# Mutating a minibinder against a microcompartments protein

The target is a microcompartments protein, with this sequence: MSNGGAAQSPASASPAPAPAARGGNDALGLVETKGLVGLIEGTDAMLKAANVTLAGRVQVGGGFVTTMVRGDVGSVRAAVEAGAEAAGRVGELVSAHVIPRPDPSLLKVFLA

The starting minibinder has this sequence: SLEEEYERLKREYERTRAELERVLASSKEEDLKQPGFPTAMTIAQMVKLLEEVENTDDPAKKQMLLDDFAFYNRALRRRVELAKRFQ

Structure prediction before any mutation:
């Protein structure tokens, strides 16, 4: 009875394209822009592209603002891709990253 | 082998990191010489992963860590390409 993994959920038809995040909704997506136009368009695109939750924003001066989203790794990757594309089209995209398994201390510091 | 993959990925990281530093340093605007918050977080994760690989004997766990590291290397490469657009 020890190998309960096989009895867990034969999760229906969800292909995991990358090292699947443990924990499902733990991934963090980040899109950074210089200026508000890119920030607004990028954030809107992120939220519309996938099932992600807006997790916060970080401002580091000089007009650089990062929007952060949370969700499963697949959703976060889709959101970041859409957000970066939208932000770059209308404004100044500085960076965009996905952190599939963020260190909890980073979450505590920047999302608490 | 896992050791060969680790060494390859570490060299890729070092090369990409150095290229990013050069590209950012050549930016005409002072504010753009910084890597930015998401890139800094990614590098911090990569450094922690390298330490974990060094301290892990389990091959399955080591492979998982190297897969994460490879994912971050690709992200860092994309950051370099993006930085070049501001040249």

All structures and binding effects described here are computed predictions, and none has been measured.

## Round 1: Thr39Ser, Gln45Tyr and Phe71Trp

The binder bearing Thr39Ser, Gln45Tyr and Phe71Trp is predicted to underperform its parent, the best design so far, which here is the starting sequence. In the parent's second helix, Thr39 hydrogen-bonds to target His97, and Gln45 lies against target Ile99 and Leu106. In its third helix, Phe71 covers target Val98 and Pro100.

The variant has no reliable bound structure. Two enlarged side chains may crowd the interface, but simultaneous mutations cannot be judged separately. The parent is kept.

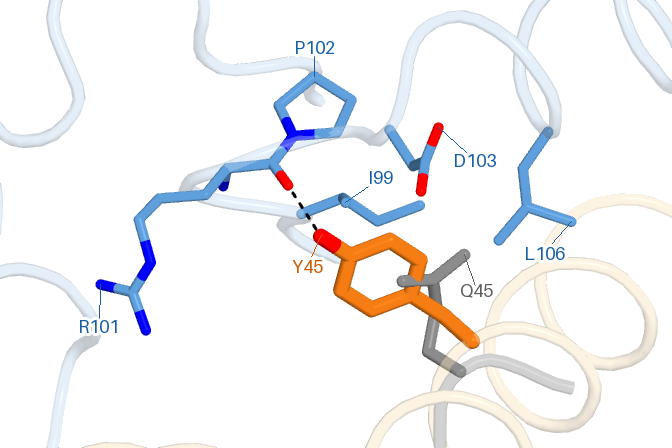
Gln45Tyr, with the old side chain in gray, the new one in orange, and target residues including Ile99, Asp103 and Leu106 in blue. Throughout, dashed lines are the polar contacts of just the one model drawn; the description keeps to bonds found in a majority of the models.

## Round 2: Phe37Glu, Pro38Leu and Met41Ser

After Phe37Glu, Pro38Leu and Met41Ser, the binder is expected to show a large loss in affinity relative to the parent. These helix 2 residues form a hydrophobic patch. Phe37 meets target Leu30, Val58, Thr66 and Phe110; Pro38 meets target Leu30, Glu32, Thr66 and His97; and Met41 meets target Ile99 and Leu106.

No dependable pose emerges, and the set is dropped. Burying a carboxylate or hydroxyl without a polar partner is costly, which may account for some of the loss.

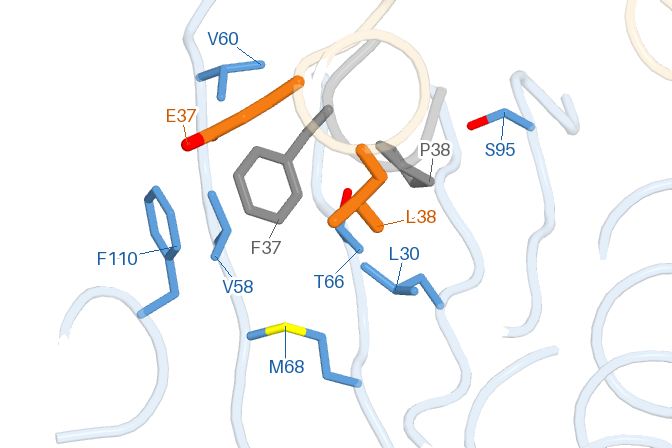
Pro38Leu and Phe37Glu, overlaid on the parent's pose, near target Leu30, Val58, Thr66 and Phe110.

## Round 3: Tyr72Trp

Judged against the parent, Tyr72Trp confers greatly diminished predicted binding. The binder's Tyr72, in helix 3, rests against target Ile99 and Pro100, and with tryptophan there the binder cannot be placed with confidence. Both residues are aromatic, so the difficulty may lie in the shape of the wider indole or the loss of the hydroxyl. Tyr72 stays.

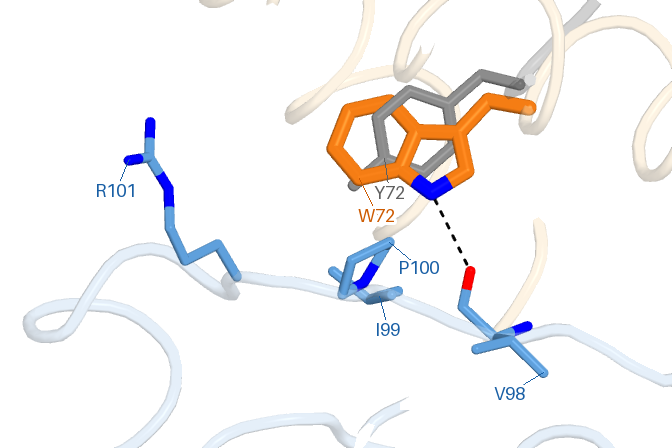
Tyr72Trp beside target Val98, Ile99, Pro100 and Arg101.

## Round 4: Phe37Ile, Met64Arg and Asp68Ile

Together, Phe37Ile, Met64Arg and Asp68Ile seem to diminish predicted affinity sharply. In the parent's helix 3, Met64 leans on target Arg101 and Asp68 forms a salt bridge with it. The mutations remove that negative partner and put a positive charge nearby, while also taking the aromatic ring from binder position 37.

Charge repulsion and poorer hydrophobic fit are both plausible, but the variant's pose is too uncertain to tell. None of these mutations is carried forward.

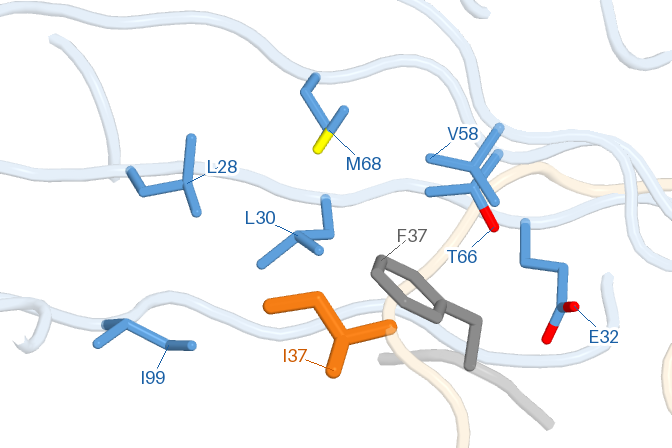
Phe37Ile, overlaid on the parent's pose, near target Leu30, Val58 and Thr66.

## Round 5: Ala75Leu

With Ala75Leu in the binder, the predicted verdict is worsened binding. Ala75, in helix 3, only grazes target His97, so a larger residue might look like a way to fill a gap. Yet the leucine variant has no well-defined position on the target. A branched, wholly nonpolar side chain may be a poor match for this stretch of target strand, and the parent stands.

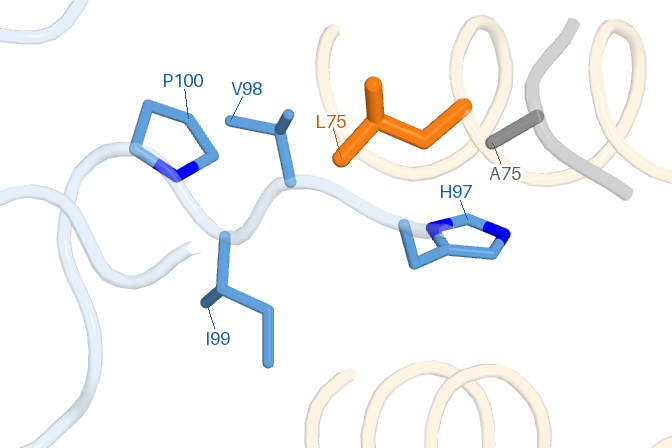
Ala75Leu beside target His97, Val98 and Ile99.

## Round 6: Phe37His

The binder bearing Phe37His is predicted to underperform the parent by a wide margin. This time position 37 changes alone, and that is enough to leave the complex without a trustworthy pose. Histidine keeps a flat ring but is smaller and more polar than phenylalanine, which probably suits it poorly to the target's Leu30, Val58 and Phe110. Phe37 is retained.

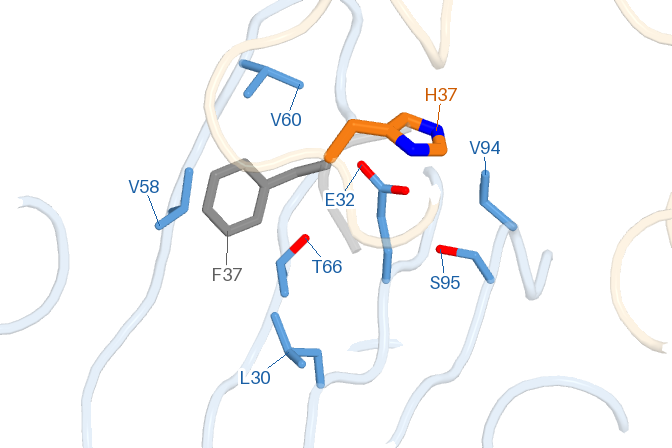
Phe37His, overlaid on the parent's pose, near target Leu30, Glu32, Val58 and Thr66.

## Round 7: Asp31Lys

After Asp31Lys, the binder is expected to show a gain in affinity over the parent. Asp31 sits in a binder loop against target Phe64, whereas the lysine only brushes target Gly61 and Phe64. These local contacts do not explain the gain.

Farther away, binder Arg78 gains a salt bridge to target Glu81 and contact with Ala96, and binder Phe71 reaches target Arg77. Hydrogen bonds from the binder's Phe37 backbone to target Glu32, and from its Arg79 to the target's Val94 backbone, are lost. The benefit may come from a shift in how the whole binder sits. The Lys31 variant becomes the parent.

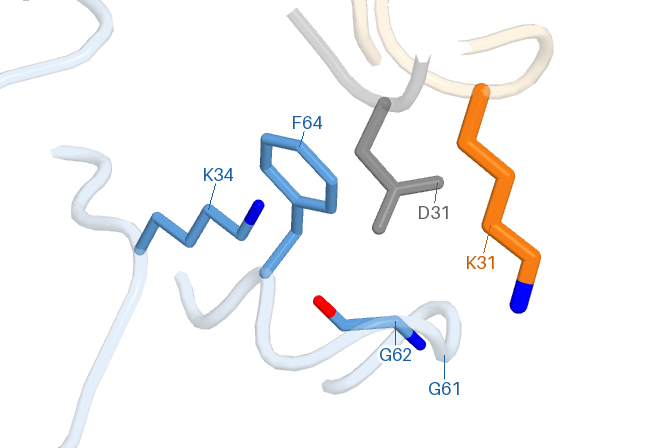
Asp31Lys near target Lys34, Gly61 and Phe64.

## Round 8: Arg79Asn

Judged against the new parent, Arg79Asn confers much weaker predicted binding. Arg79, in helix 3, lies along target Val94 and Ser95. Asparagine instead touches target Ser95 and His97, and hydrogen-bonds to His97 and the Ala96 backbone.

That looks attractive locally, but the contacts that binder Phe71 and Arg78 gained in round 7 disappear. The new hydrogen bonds may not repay those losses, especially as they replace bonds to water. Arg79 stays.

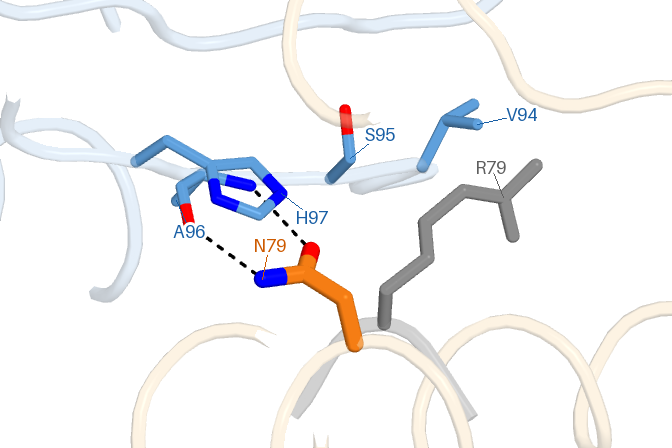
Arg79Asn beside target Val94, Ser95, Ala96 and His97.

## Round 9: Met41Ser

Met41Ser seems to diminish modelled affinity severely. In the current parent, Met41 reaches from helix 2 to both Ile99 on a target strand and Phe110 on a target helix. With serine, no convincing complex is found. The short, polar side chain probably leaves a hydrophobic space unfilled. This mutation from round 2 is therefore unfavorable even alone, and it is discarded.

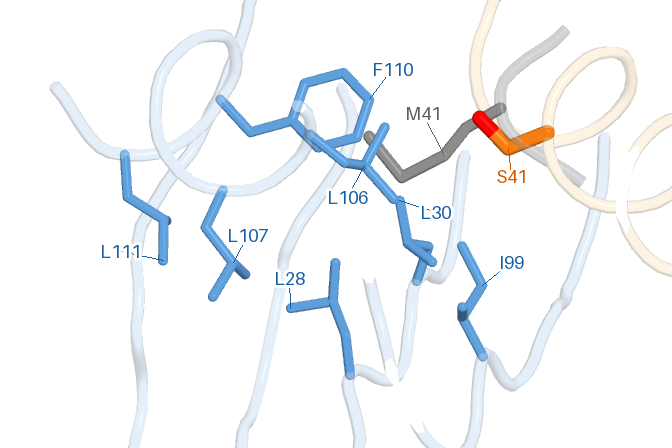
Met41Ser among target Leu28, Ile99, Leu107 and Phe110.

## Round 10: Glu29Phe

For Glu29Phe, the computed verdict is improved binding. The binder's loop residue Glu29 forms a salt bridge with target Lys34, and phenylalanine replaces this with packing against the same lysine. Nearby, binder Lys31 settles onto target Phe64, while binder Arg79 loses touch with target Val94.

Salt bridges exposed to water often contribute little, so a ring against the lysine and a better-seated loop may be worth more. Phe29 joins Lys31 in the parent.

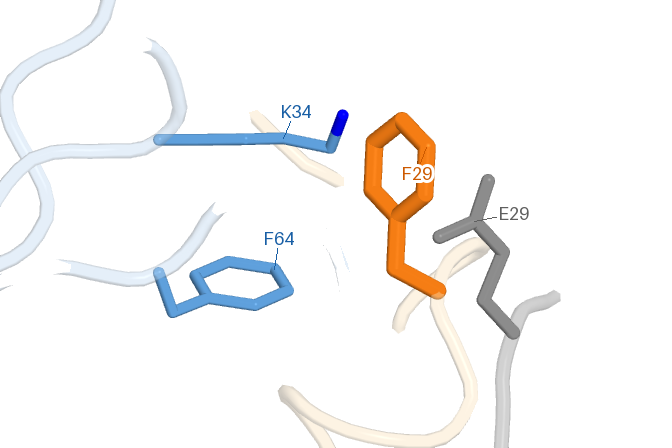
Glu29Phe near target Lys34 and Phe64.

## Round 11: Arg79Tyr

The binder bearing Arg79Tyr is predicted to fall far short of the parent. Arg79 now rests only on target Ser95, yet replacing it with tyrosine leaves the binding mode uncertain. That modest contact does not explain so large an effect. Since both a short amide and a rigid ring fare badly here, arginine's charge or flexible reach may matter, and it is kept.

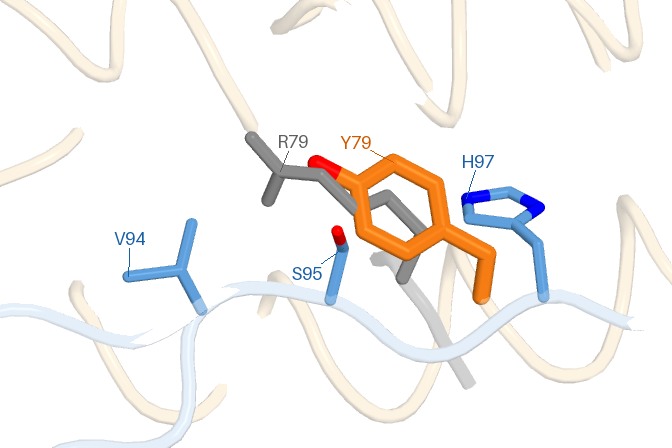
Arg79Tyr beside target Val94, Ser95 and His97.

## Round 12: Gln45Tyr

After Gln45Tyr alone, the binder is expected to show a steep loss in affinity relative to the parent. Gln45, in helix 2, touches target Ile99. Tyrosine keeps that contact, adds target Pro102, Asp103 and Leu106, and hydrogen-bonds to the Asp103 backbone.

Elsewhere, however, binder Lys31 loses its packing with target Phe64, as does binder Met64 with target Arg22. Fitting the ring may disturb the rest of the interface, though the contacts give no clear cause. A richer set of local contacts need not make a better design, and Gln45 stays.

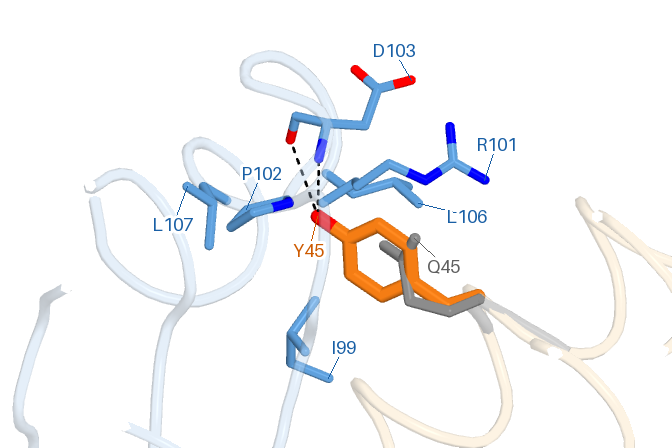
Gln45Tyr near target Ile99, Pro102, Asp103 and Leu106.

## Round 13: Phe71Tyr

Compared with the parent, Phe71Tyr confers diminished predicted binding. Either ring on helix 3 lies against target Arg77, Val98 and Pro100. The added hydroxyl hydrogen-bonds to Arg77, while binder Met64 loses contact with target Arg22. Drawing that hydroxyl partly out of water may cost more than its bond returns. Phe71 is retained.

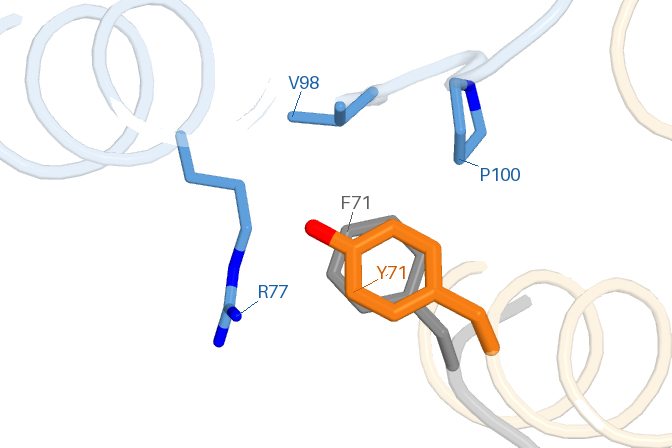
Phe71Tyr beside target Arg77, Val98 and Pro100.

## Round 14: Leu32Met, Lys48Pro and Tyr72Leu

The combination of Leu32Met, Lys48Pro and Tyr72Leu seems to diminish computed affinity greatly. In the binder loop, Met32 keeps contact with target Phe64 and adds Val94. Leu72 meets target Ile99 and Pro100, as tyrosine does. Pro48 gives up the lysine's salt bridge to target Asp103 and makes no lasting contact of its own.

Proline lacks a backbone hydrogen-bond donor and may distort helix 2, while leucine offers less surface than tyrosine. Neither effect is isolated, and the whole set is rejected.

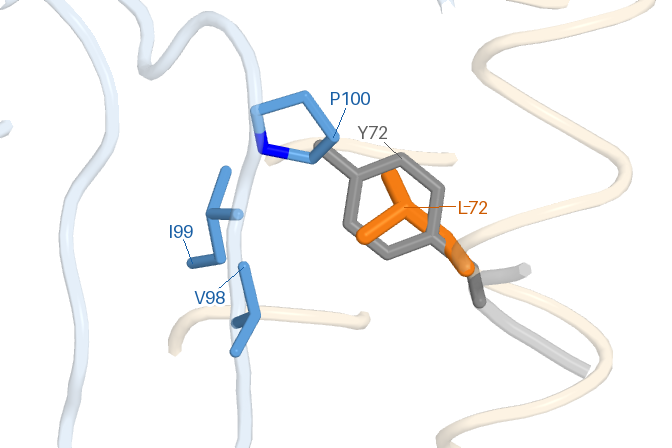
Tyr72Leu beside target Val98, Ile99 and Pro100.

## Round 15: Phe86Tyr

With Phe86Tyr in the binder, the modelled verdict is worsened binding. Phe86, near the end of helix 3, sits against target Glu92 and Val94. Tyrosine only skims target Glu92 and Leu93, and binder Phe29 parts from target Lys34. The hydroxyl may favor a more water-exposed position for the ring, loosening its packing. The parent is unchanged.

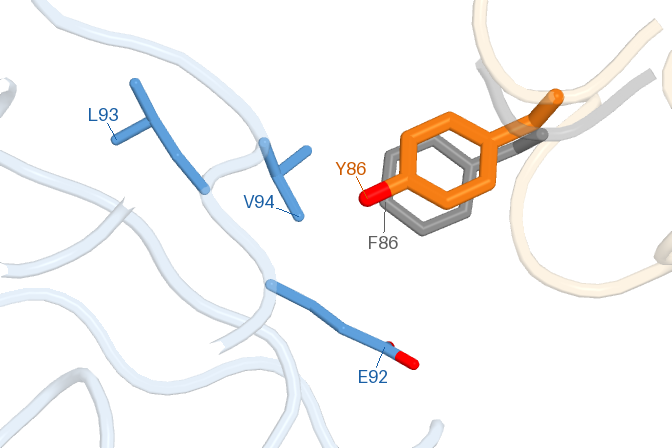
Phe86Tyr near target Glu92, Leu93 and Val94.

## Round 16: Phe69Met, Ala75Asn and Leu82Ile

The binder bearing Phe69Met, Ala75Asn and Leu82Ile is predicted to outperform the parent. All three lie in helix 3. Position 69 has no persistent target contact before or after, and Ile82 keeps target Leu93 and Val94 while releasing Ser95. Asn75 lies against target His97 and hydrogen-bonds to the Val98 backbone, a bond that neither alanine's side chain nor the leucine of round 5 can make.

Helix 2 adjusts too: binder Phe37, Pro38 and Ala40 gain contact with target Leu111, His97 and Phe110, respectively, while binder Phe29, Thr42 and Phe86 lose some packing. Asn75 is a plausible contributor, but the credit belongs to the set, and all three mutations enter the parent.

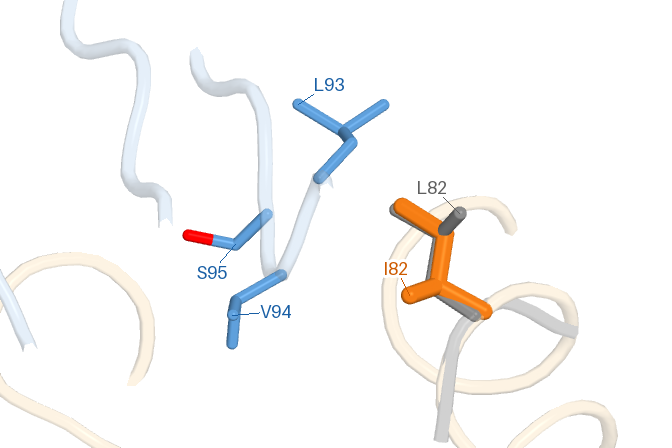
Leu82Ile beside target Leu93, Val94 and Ser95.

## Round 17: Pro38Leu

After Pro38Leu, the binder is expected to show a major loss in affinity relative to the parent. Pro38, early in helix 2, nestles among target Leu30, Glu32, Thr66 and His97, whereas the leucine variant finds no reliable placement. Proline is well tolerated near the start of a helix, and its compact ring probably fits against the target's strands where leucine would protrude. Pro38 stays.

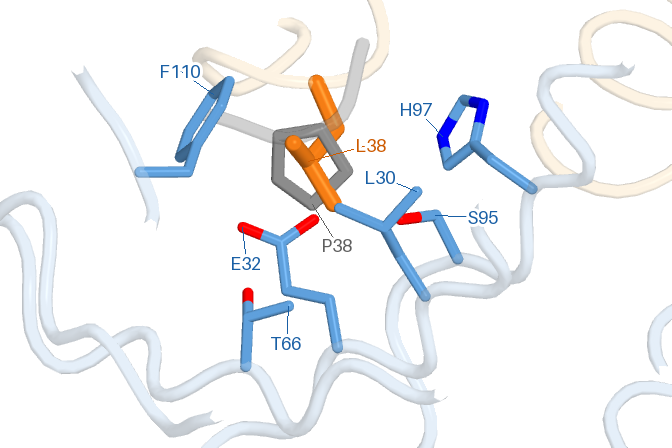
Pro38Leu among target Leu30, Glu32, Thr66 and His97.

## Round 18: Thr39Asn, Ala40Met and Ala44Phe

Judged against the parent, Thr39Asn, Ala40Met and Ala44Phe confer far weaker predicted binding. On helix 2, Thr39 hydrogen-bonds to target His97, Ala40 touches target Phe110, and Ala44 touches target Leu106 and Phe110. The variant's contacts cannot be assigned with confidence.

Where alanine already reaches the target, a bulky replacement may push the surfaces apart. Disturbing the His97 bond could also contribute. The parent is kept.

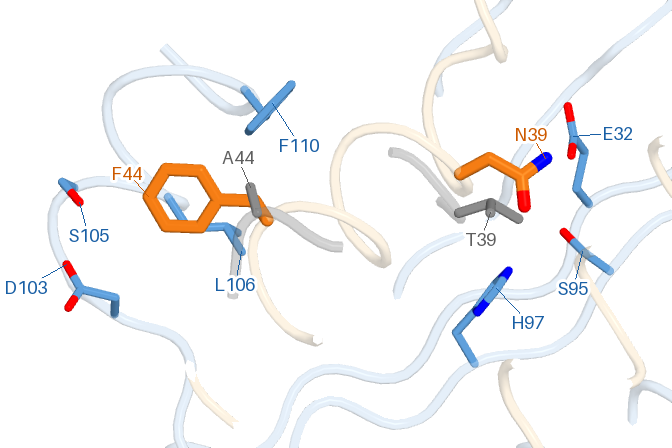
Ala44Phe and Thr39Asn near target His97, Leu106 and Phe110.

## Round 19: Asn75Gln

Asn75Gln seems to diminish predicted affinity sharply. Glutamine preserves this helix 3 position's contact with target His97 and its hydrogen bond to the Val98 backbone, and adds packing against Val98. Binder Thr42 and Arg79 also gain interactions, but binder Phe37 loses target Val58 and Leu111, and binder Pro38 loses target His97.

The extra methylene may shift the binder enough to loosen its hydrophobic patch, suggesting that length matters here as well as the amide. Asn75 is retained.

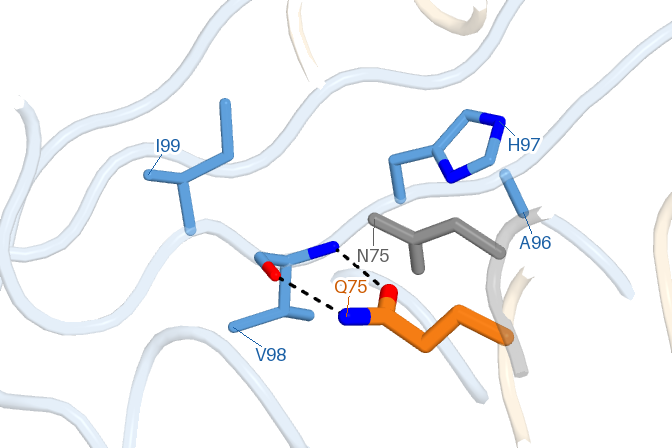
Asn75Gln beside target Ala96, His97 and Val98.

## The resulting design

The best design is the variant from round 16, which carries Glu29Phe, Asp31Lys, Phe69Met, Ala75Asn and Leu82Ile. It is predicted to bind far better than the starting design, and its interface is modelled with confidence.

Its sequence is: SLEEEYERLKREYERTRAELERVLASSKFEKLKQPGFPTAMTIAQMVKLLEEVENTDDPAKKQMLLDDMAFYNRNLRRRVEIAKRFQ

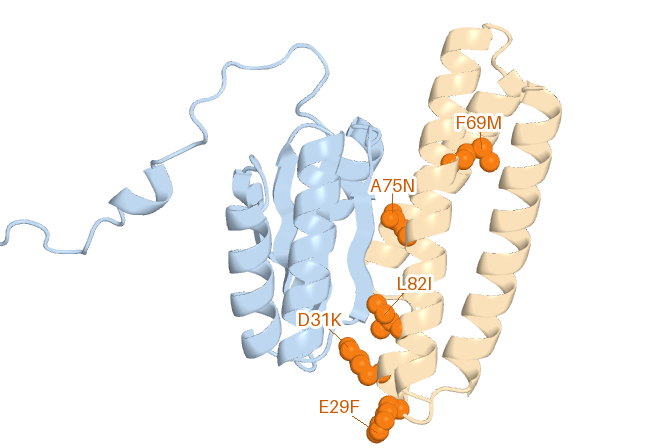
The whole final complex, with the target in pale blue, the binder in pale orange, and side chains that differ from the start as orange spheres.

## What this target wants from a binder

The predictions favor a closely fitted hydrophobic face on binder helix 2. Phe37 supplies a nonpolar ring, Pro38 a compact shape and Met41 a long, flexible chain, together covering the target around Leu30, Val58, Ile99 and Phe110. Around them, the best design keeps alanines at 40 and 44, threonines at 39 and 42 that hydrogen-bond to target His97, and Gln45 and Lys48 near target Asp103. Of these surrounding positions, only 45 is tested alone.

On binder helix 3, the predictions favor phenylalanine at 71 and 86, tyrosine at 72, the short amide of asparagine at 75 and arginine at 79. Binder Asp68 and Arg78 complement the charges of target Arg101 and Glu81, and an aliphatic residue at 82 covers target Leu93 and Val94. In the binder loop, Phe29 and Lys31 are preferred to the original acidic residues, although Phe29, like Phe86, has no firm target contact in the final model.

The predictions disfavor polar replacements at binder positions 37 and 41, and the bulkier residues tried at 38, 45 and 72. They also disfavor added hydroxyls at 71 and 86, and leucine or glutamine at 75. Several variants gain a hydrogen bond and still lose predicted affinity, so each new contact is best weighed against what changes across the rest of the interface.